Nanobody variants against bacterial ribosomal protein bS16

The target is the bacterial small ribosomal subunit protein bS16.

Target sequence: MAVSIRFRRGGRRNRAFYRIVVADSRSPRDGKFIENIGYYDPLPDPEVVEIKKDRMIYWLEKGAQPTSNLKSILKRNKIWQELQLQLKNSEVKSNQEESVETGMDTEPRVETEVETEQGGYDD

Starting nanobody, numbered sequentially rather than by an antibody scheme: EVQLVESGGGVVQPGGSLRLSCAASGFTFRDVTMYWYRQAAGIERELIAAISFSGYAKYVDSVKGRFTISRDNSENTMYLQMNSLRAEDTGLYYCARIDLDDDSDHDGPFYPSWGQGTLVTVSS

Modelled complex:
């Protein structure tokens, strides 16, 4: 099954917002979708982008294709880069443990994944 | 379950500084984007700052350069350092997260989970 991750418009004509949905690539853009995994509100500045991190990773691992617009928004909000890092960590964990971890803070999910992001720097 | 408790508000003169805190519980803090909103009298709550789970911070133009959002994942706490405060910064300040799992909301934008807010008064 070919699936995409794309925006689905919500809200009223004067106050639009978008859901980020997983849908069959053959489905109409305003049609049925498989899962709602995020939210994008372009009206605030800064814009609001939120995703269900684990669900996004799951679908990306299954080969779901984000649309170019969605990818662009995720990149400018520094979300795409974090997802790509976690995809490498997840792939390493699921396939093998003896290879080079994706280099950063990856290892089998044991207590050593204590705060992969260190507190105390400018987040 | 989910609890957000803001603190650090108070009365300050223009040009002064305050540091707000948001203690969070009931969710995996390091995995979500955290937000600061404020509400002045007669105005809808407005987003003023956000810090992503990747640590990327964003601000509304009116506070950029004066406010700094940060987070301490080991303490499940988010902060807002507010410098060079102005009268128009007066309002009730909320920390928030957007709960995507609890979306049975009508056709409006997602409403965040909120704390009770902490009041900041900048008296001229």
């Amino acid at each position: 099954m070919a699936v995409s991750i794309r925006f689905r418009r919500g809200g009223r004509r004067n106050r639009a917002f978008y859901r980020i949905v997983v849908a069959d690539s053959r489905s109409p853009r305003d049609g049925k979708f498989i899962e709602n995994i995020g939210y994008y509100d372009p009206l605030p500045d800064p814009e609001v982008v939120e995703i269900k991190k684990d669900r996004m990773i799951y679908w990306l691992e299954k080969g779901a294709q984000p649309t170019s617009n969605l990818k662009s928004i995720l990149k400018r909000n520094k979300i795409w880069q974090e997802l790509q890092l976690q995809l490498k960590n997840s792939e390493v964990k699921s396939n093998q443990e003896e290879s080079v971890e994706t280099g950063m803070d990856t290892e089998p999910r044991v207590e050593t994944e204590v705060e992969t992001e260190q507190g105390g720097y400018d987040d | 379950e989910v609890q957000l408790v803001e603190s650090g508000g108070g009365v300050v003169q223009p040009g002064g500084s305050l540091r707000l805190s948001c203690a969070a519980s009931g969710f995996t803090f390091r995995d979500v984007t955290m937000y600061w909103y404020r509400q002045a009298a007669g105005i809808e709550r407005e987003l003023i700052a956000a810090i992503s789970f990747s640590g990327y911070a964003k601000y509304v133009d009116s506070v950029k350069g004066r406010f700094t959002i940060s987070r301490d994942n080991s303490e499940n706490t988010m902060y807002l350092q507010m410098n060079s405060l102005r009268a128009e910064d007066t309002g009730l300040y909320y920390c928030a997260r957007i709960d995507l799992d609890d979306d049975s909301d009508h056709d409006g934008p997602f409403y965040p989970s909120w704390g009770q807010g902490t009041l900041v008064t900048v008296s001229s």

None of these binders was made or tested; their structures and binding effects are all predictions.

Trial 1 makes the mutation F53->K in the binder's CDR2, where the phenylalanine rests against target I51, K53 and E82. If the binder is edited this way, it is predicted to bind far less strongly. The variant has no reliable bound position. A likely reason is that lysine gives up a broad nonpolar face and brings a positive charge near target K53. The starting design remains the running best.

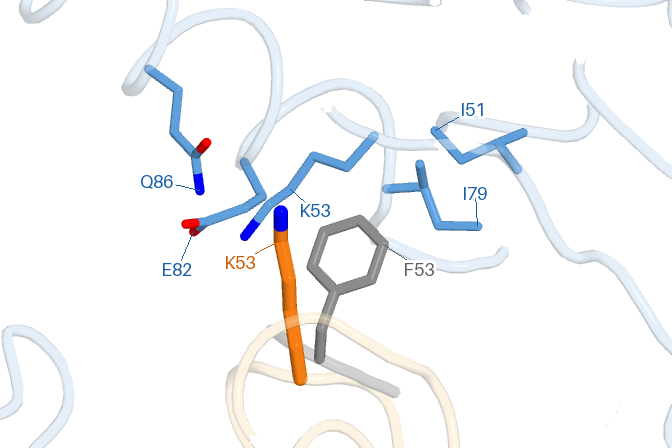
F53->K laid onto the earlier pose near target I51, K53 and E82, with the old side chain gray, the new one orange and target residues blue. Only one of the repeated predictions is pictured each time, with dashes for its possible hydrogen bonds; some don't hold up in repeat predictions, and the text doesn't count them.

Trial 2 tries F53->H, replacing the same ring beside target I51, K53 and E82. The thing to know about this mutation is that it greatly weakens the predicted interaction. Again the binder cannot be placed with confidence. Histidine is aromatic but smaller and more polar, which suggests that the site needs hydrophobic bulk as well as a flat shape. F53 stays.

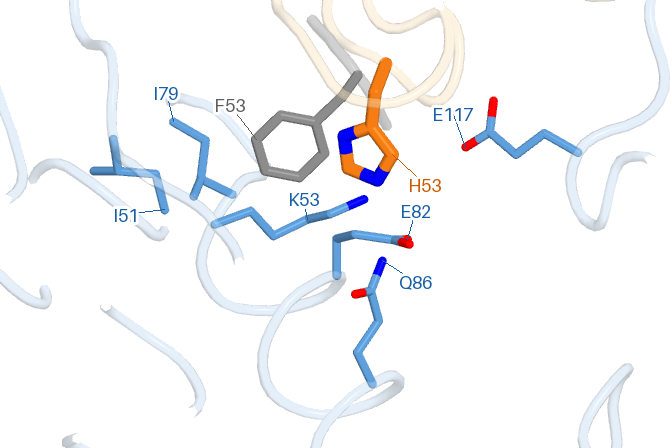
F53->H laid onto the earlier pose, with target I51, K53, I79 and E82.

In trial 3 the binder is altered by Y59->L/D107->Y. Y59 in CDR2 grazes target P46, and D107 in CDR3 brushes target G11, R12 and F17. The predicted grip stays about as it was. L59 has no lasting contact and Y107 only skims target R12, while target R19 gains a salt bridge with binder D105 and loses its contact with binder F110. Both mutated positions appear peripheral, and neither change is kept.

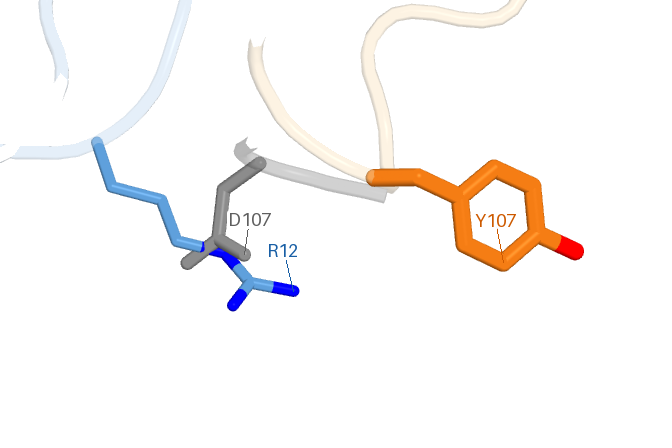
D107->Y near target R12, with the old binder laid onto the new pose.

Trial 4 combines I51->R/Y59->G in CDR2. The binder's I51 has no regular contact with the target, and Y59 only grazes target P46. Predicted binding under this pair is severely impaired, and it is dropped. No dependable complex emerges, and the old contacts do not explain the loss. A charge at a normally inward-facing position, or a flexible glycine in a strand, might disturb the support for CDR2, but the trial cannot separate the two.

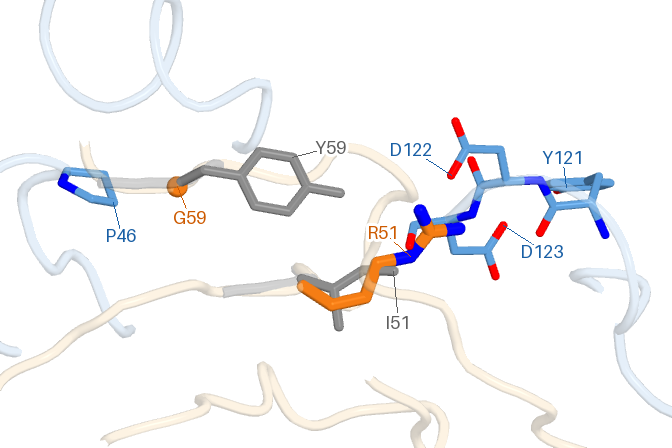
I51->R/Y59->G laid onto the earlier pose, with target P46, Y121, D122 and D123.

Trial 5 makes P109->G in CDR3, where the proline lies against target R15 and F17. With this mutation, the modelled association seems to hold. Glycine makes only glancing contact with target F17 and Y39, so the proline's packing and rigidity appear dispensable here. The running best is unchanged.

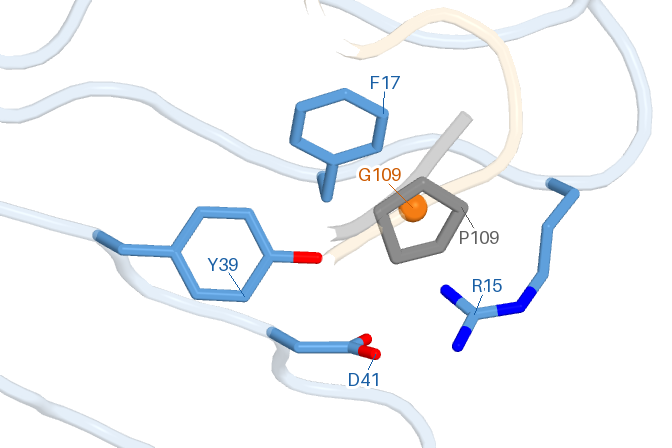
P109->G with target R15, F17, Y39 and D41.

Trial 6 makes S54->D in CDR2, where the serine sits against target E82. If the binder carries this mutation, it is expected to bind far less strongly. There is no trustworthy pose to inspect. Aspartate is larger than serine and would put a negative charge beside that glutamate, so crowding and repulsion are both plausible. S54 stays.

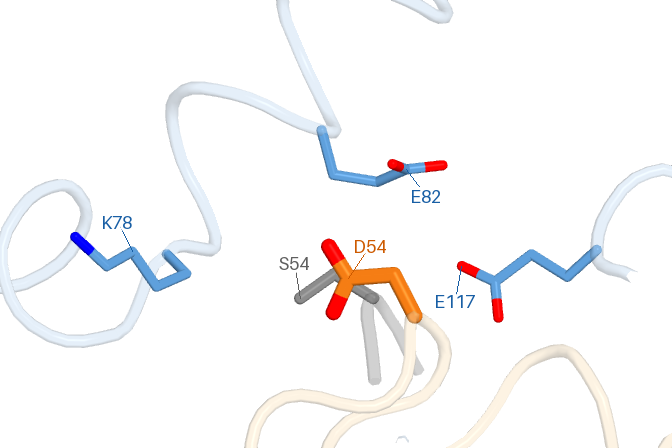
S54->D laid onto the earlier pose, with target K78, E82 and E117.

Trial 7 pairs G55->R/P112->Y, in CDR2 and CDR3, at positions with no steady hold on the target. The thing to know about this pair is that it strengthens the predicted interaction. R55 still has no lasting contact, and Y112 just reaches target V48. The binder shifts, however, and its backbone forms hydrogen bonds from L100 to target K52 and from D105 and G108 to target R19. Binder D101 loses its salt bridge to target K52, and binder F110 leaves target R19. The benefit may come indirectly through loop shape, and neither mutation can be credited alone. Both enter the running best.

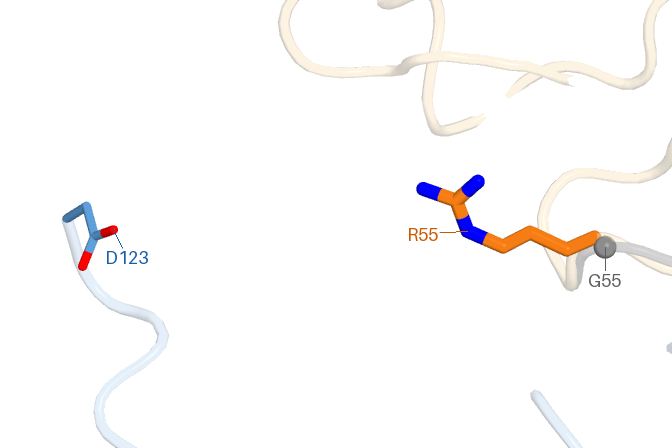
G55->R with target D123.

In trial 8 the binder is altered by L100->K. This CDR3 leucine nestles among target G38, E50, I51 and K52, and its backbone hydrogen-bonds to that lysine. The predicted grip is greatly loosened, and no convincing bound arrangement remains. Although target E50 offers an opposite charge, the site probably favors compact nonpolar packing, and target K52 may repel the new lysine. L100 is retained.

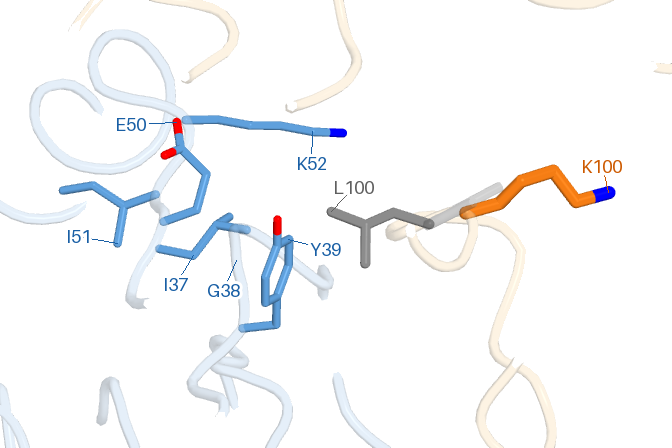
L100->K among target G38, Y39, E50, I51 and K52.

Trial 9 makes K58->S/H106->Y. K58 in CDR2 lies on target P46 and hydrogen-bonds to target N77 and the backbone of target E47, while the backbone of H106 in CDR3 bonds to target R19. Computed binding under this pair is impaired. In a shifted pose, S58 touches target P44 and P46 and bonds to the latter's backbone, and Y106 leans on target R19. Binder Y35 and L47 gain contacts with target Y39 and P44 respectively, but binder D31 loses its salt bridge to target K53. Serine probably cannot span the gap that lysine bridged, though either mutation could be responsible. Neither is kept.

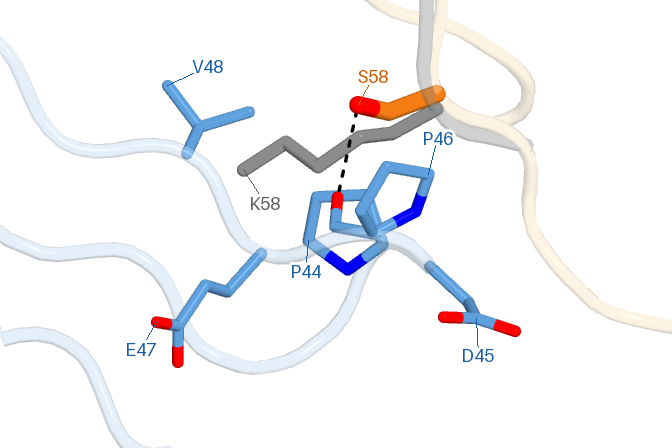
K58->S near target P44, P46 and E47, with the old binder laid onto the new pose.

Trial 10 makes D31->I in CDR1. The aspartate lies against target K53 and forms a salt bridge with it, but also sits near the negative target D54. With this mutation, the predicted association seems to hold steady. Isoleucine still touches target K53, binder R30 comes close to that same positive charge, and CDR3 loses backbone hydrogen bonds to target R19 and G11. Removing an attraction and a repulsion together may roughly cancel. The running best keeps D31.

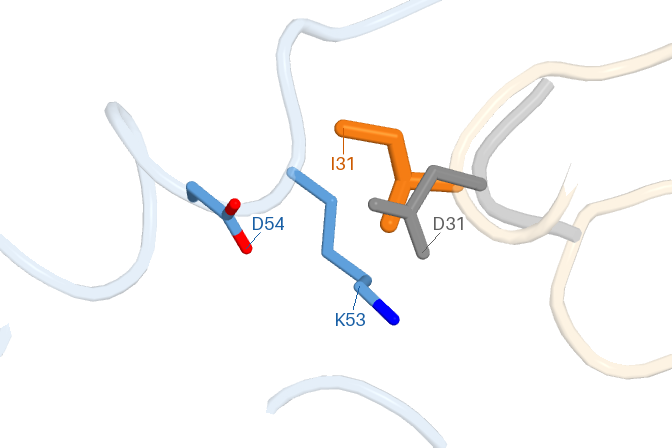
D31->I beside target K53 and D54.

Trial 11 makes D105->Q, at a CDR3 residue whose backbone hydrogen-bonds to target R19. If the binder is edited this way, it is predicted to bind about as strongly. Glutamine only brushes target F33, suggesting that neither the acidic side chain nor that backbone bond matters much. The mutation is not carried forward.

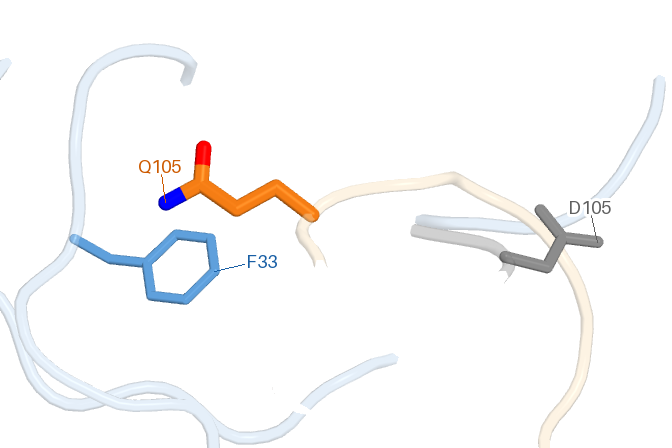
D105->Q near target F33, with the old binder laid onto the new pose.

Trial 12 makes G108->Y, at another CDR3 residue that bonds to target R19 through its backbone. The thing to know here is that the predicted interaction is left essentially alone. Tyrosine skims target R12, binder P109 settles against target R19, and binder D107 loses its backbone bond to target G11. This stretch seems adaptable enough to accept a large ring without profiting from it. G108 stays.

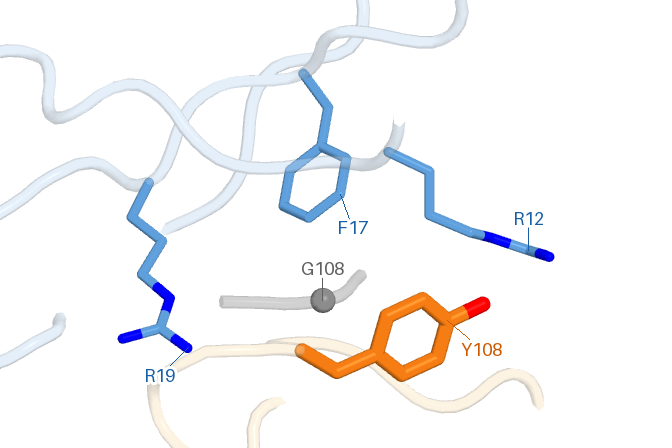
G108->Y with target R12, F17 and R19.

In trial 13 the binder is altered by S52->N, at a CDR2 serine with no consistent target contact. Its predicted grip is thereby greatly tightened. Asparagine hydrogen-bonds to the backbone of target N77, the pose shifts, and binder F53 now reaches target L83. The backbone bonds from binder L100, D105 and D107 to the target are lost. The longer amide probably reaches a partner that serine could not, and may seat the neighboring phenylalanine better. N52 joins the running best.

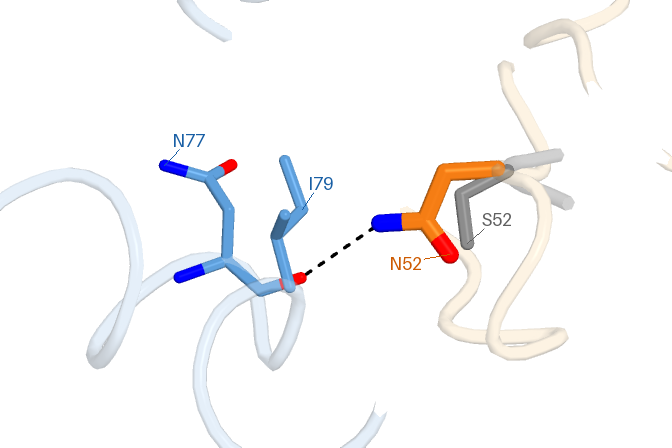
S52->N with target N77 and I79.

Trial 14 makes F110->P in CDR3, where the phenylalanine rests on target Y39. Predicted binding under this mutation is improved. Proline keeps that contact as the pose adjusts. Binder Y35 gains a hydrogen bond to target E50, binder L100 recovers its backbone bond to target K52, and binder P109 meets target F17. Proline restricts the backbone, so consecutive prolines may hold the loop in a shape that fits better. P110 is carried forward.

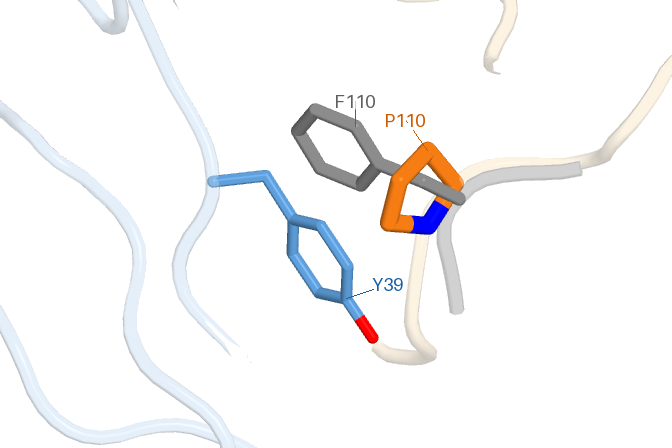
F110->P beside target Y39, with the old binder laid onto the new pose.

Trial 15 makes F53->N, at a ring now surrounded by target I51, K53, I79, E82 and L83. With this mutation, the modelled association seems to deteriorate sharply. Asparagine scarcely reaches target K53, and as the binder shifts, its D31 loses the salt bridge to that lysine. As with lysine and histidine at this position, a polar side chain appears unable to replace phenylalanine in a largely hydrophobic pocket. F53 is retained.

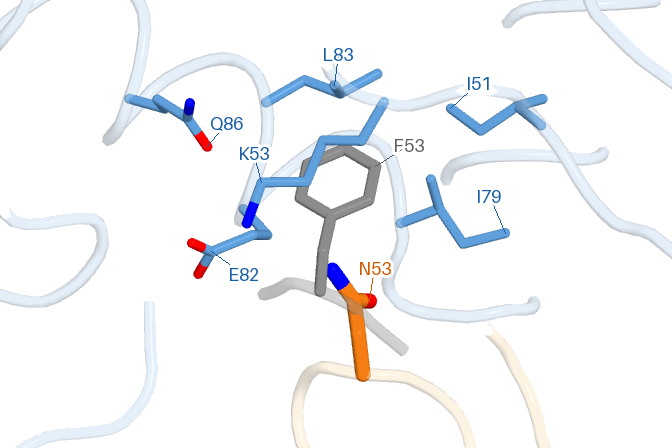
F53->N among target I51, K53, I79, E82 and L83.

Trial 16 makes S54->N. The serine now hydrogen-bonds to the backbone of target K78 and lies against target E82. If the binder takes this mutation, it is predicted to bind less strongly. Asparagine keeps both contacts, but binder F53 loses touch with target L83. Taken with the aspartate result, this suggests that extra bulk here unseats the neighboring ring and that negative charge adds a further penalty. S54 stays.

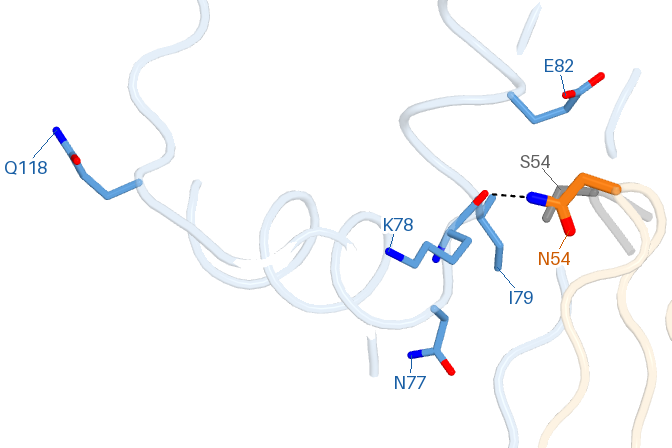
S54->N with target N77, K78, I79 and E82.

The best design overall is the one from trial 14. It carries S52->N/G55->R/F110->P/P112->Y and is predicted to bind far better than the start, with a confidently modelled interface.

Its sequence: EVQLVESGGGVVQPGGSLRLSCAASGFTFRDVTMYWYRQAAGIERELIAAINFSRYAKYVDSVKGRFTISRDNSENTMYLQMNSLRAEDTGLYYCARIDLDDDSDHDGPPYYSWGQGTLVTVSS

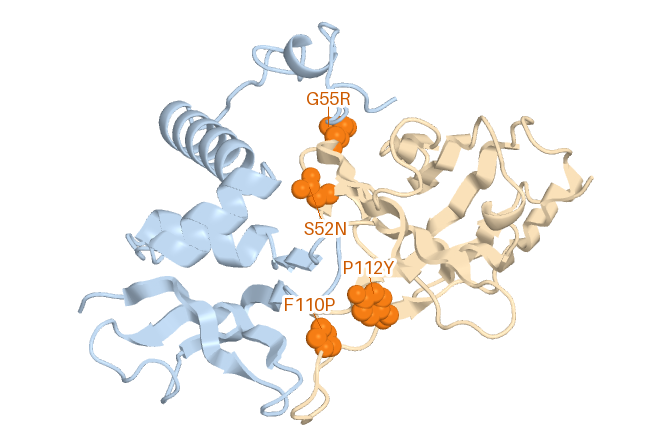
The whole final complex, with the target pale blue, the binder pale orange and side chains that differ from the start as orange spheres.

The predictions favor a binder with hydrophobic anchors at F53, in the pocket formed by target I51, K53, I79, E82 and L83, and at L100, against target G38 and E50 to K52. Around F53 they favor well-fitted polar groups: asparagine at binder position 52 to reach the backbone of target N77, and a small, neutral serine at 54. The long K58 side chain, linking target E47 and N77, looks worth keeping, although it was changed only as part of a pair.

In CDR3, the predictions favor proline at 110 against target Y39. Binder R55 and Y112 are favored together, perhaps for their effect on loop shape. Binder positions 31, 105 and 107 to 109 tolerate the substitutions tried but gain nothing from them. The changes to avoid, by these predictions, are polar or charged residues at binder position 53, lysine at 100, a larger or acidic side chain at 54, and the combination of arginine at 51 with glycine at 59.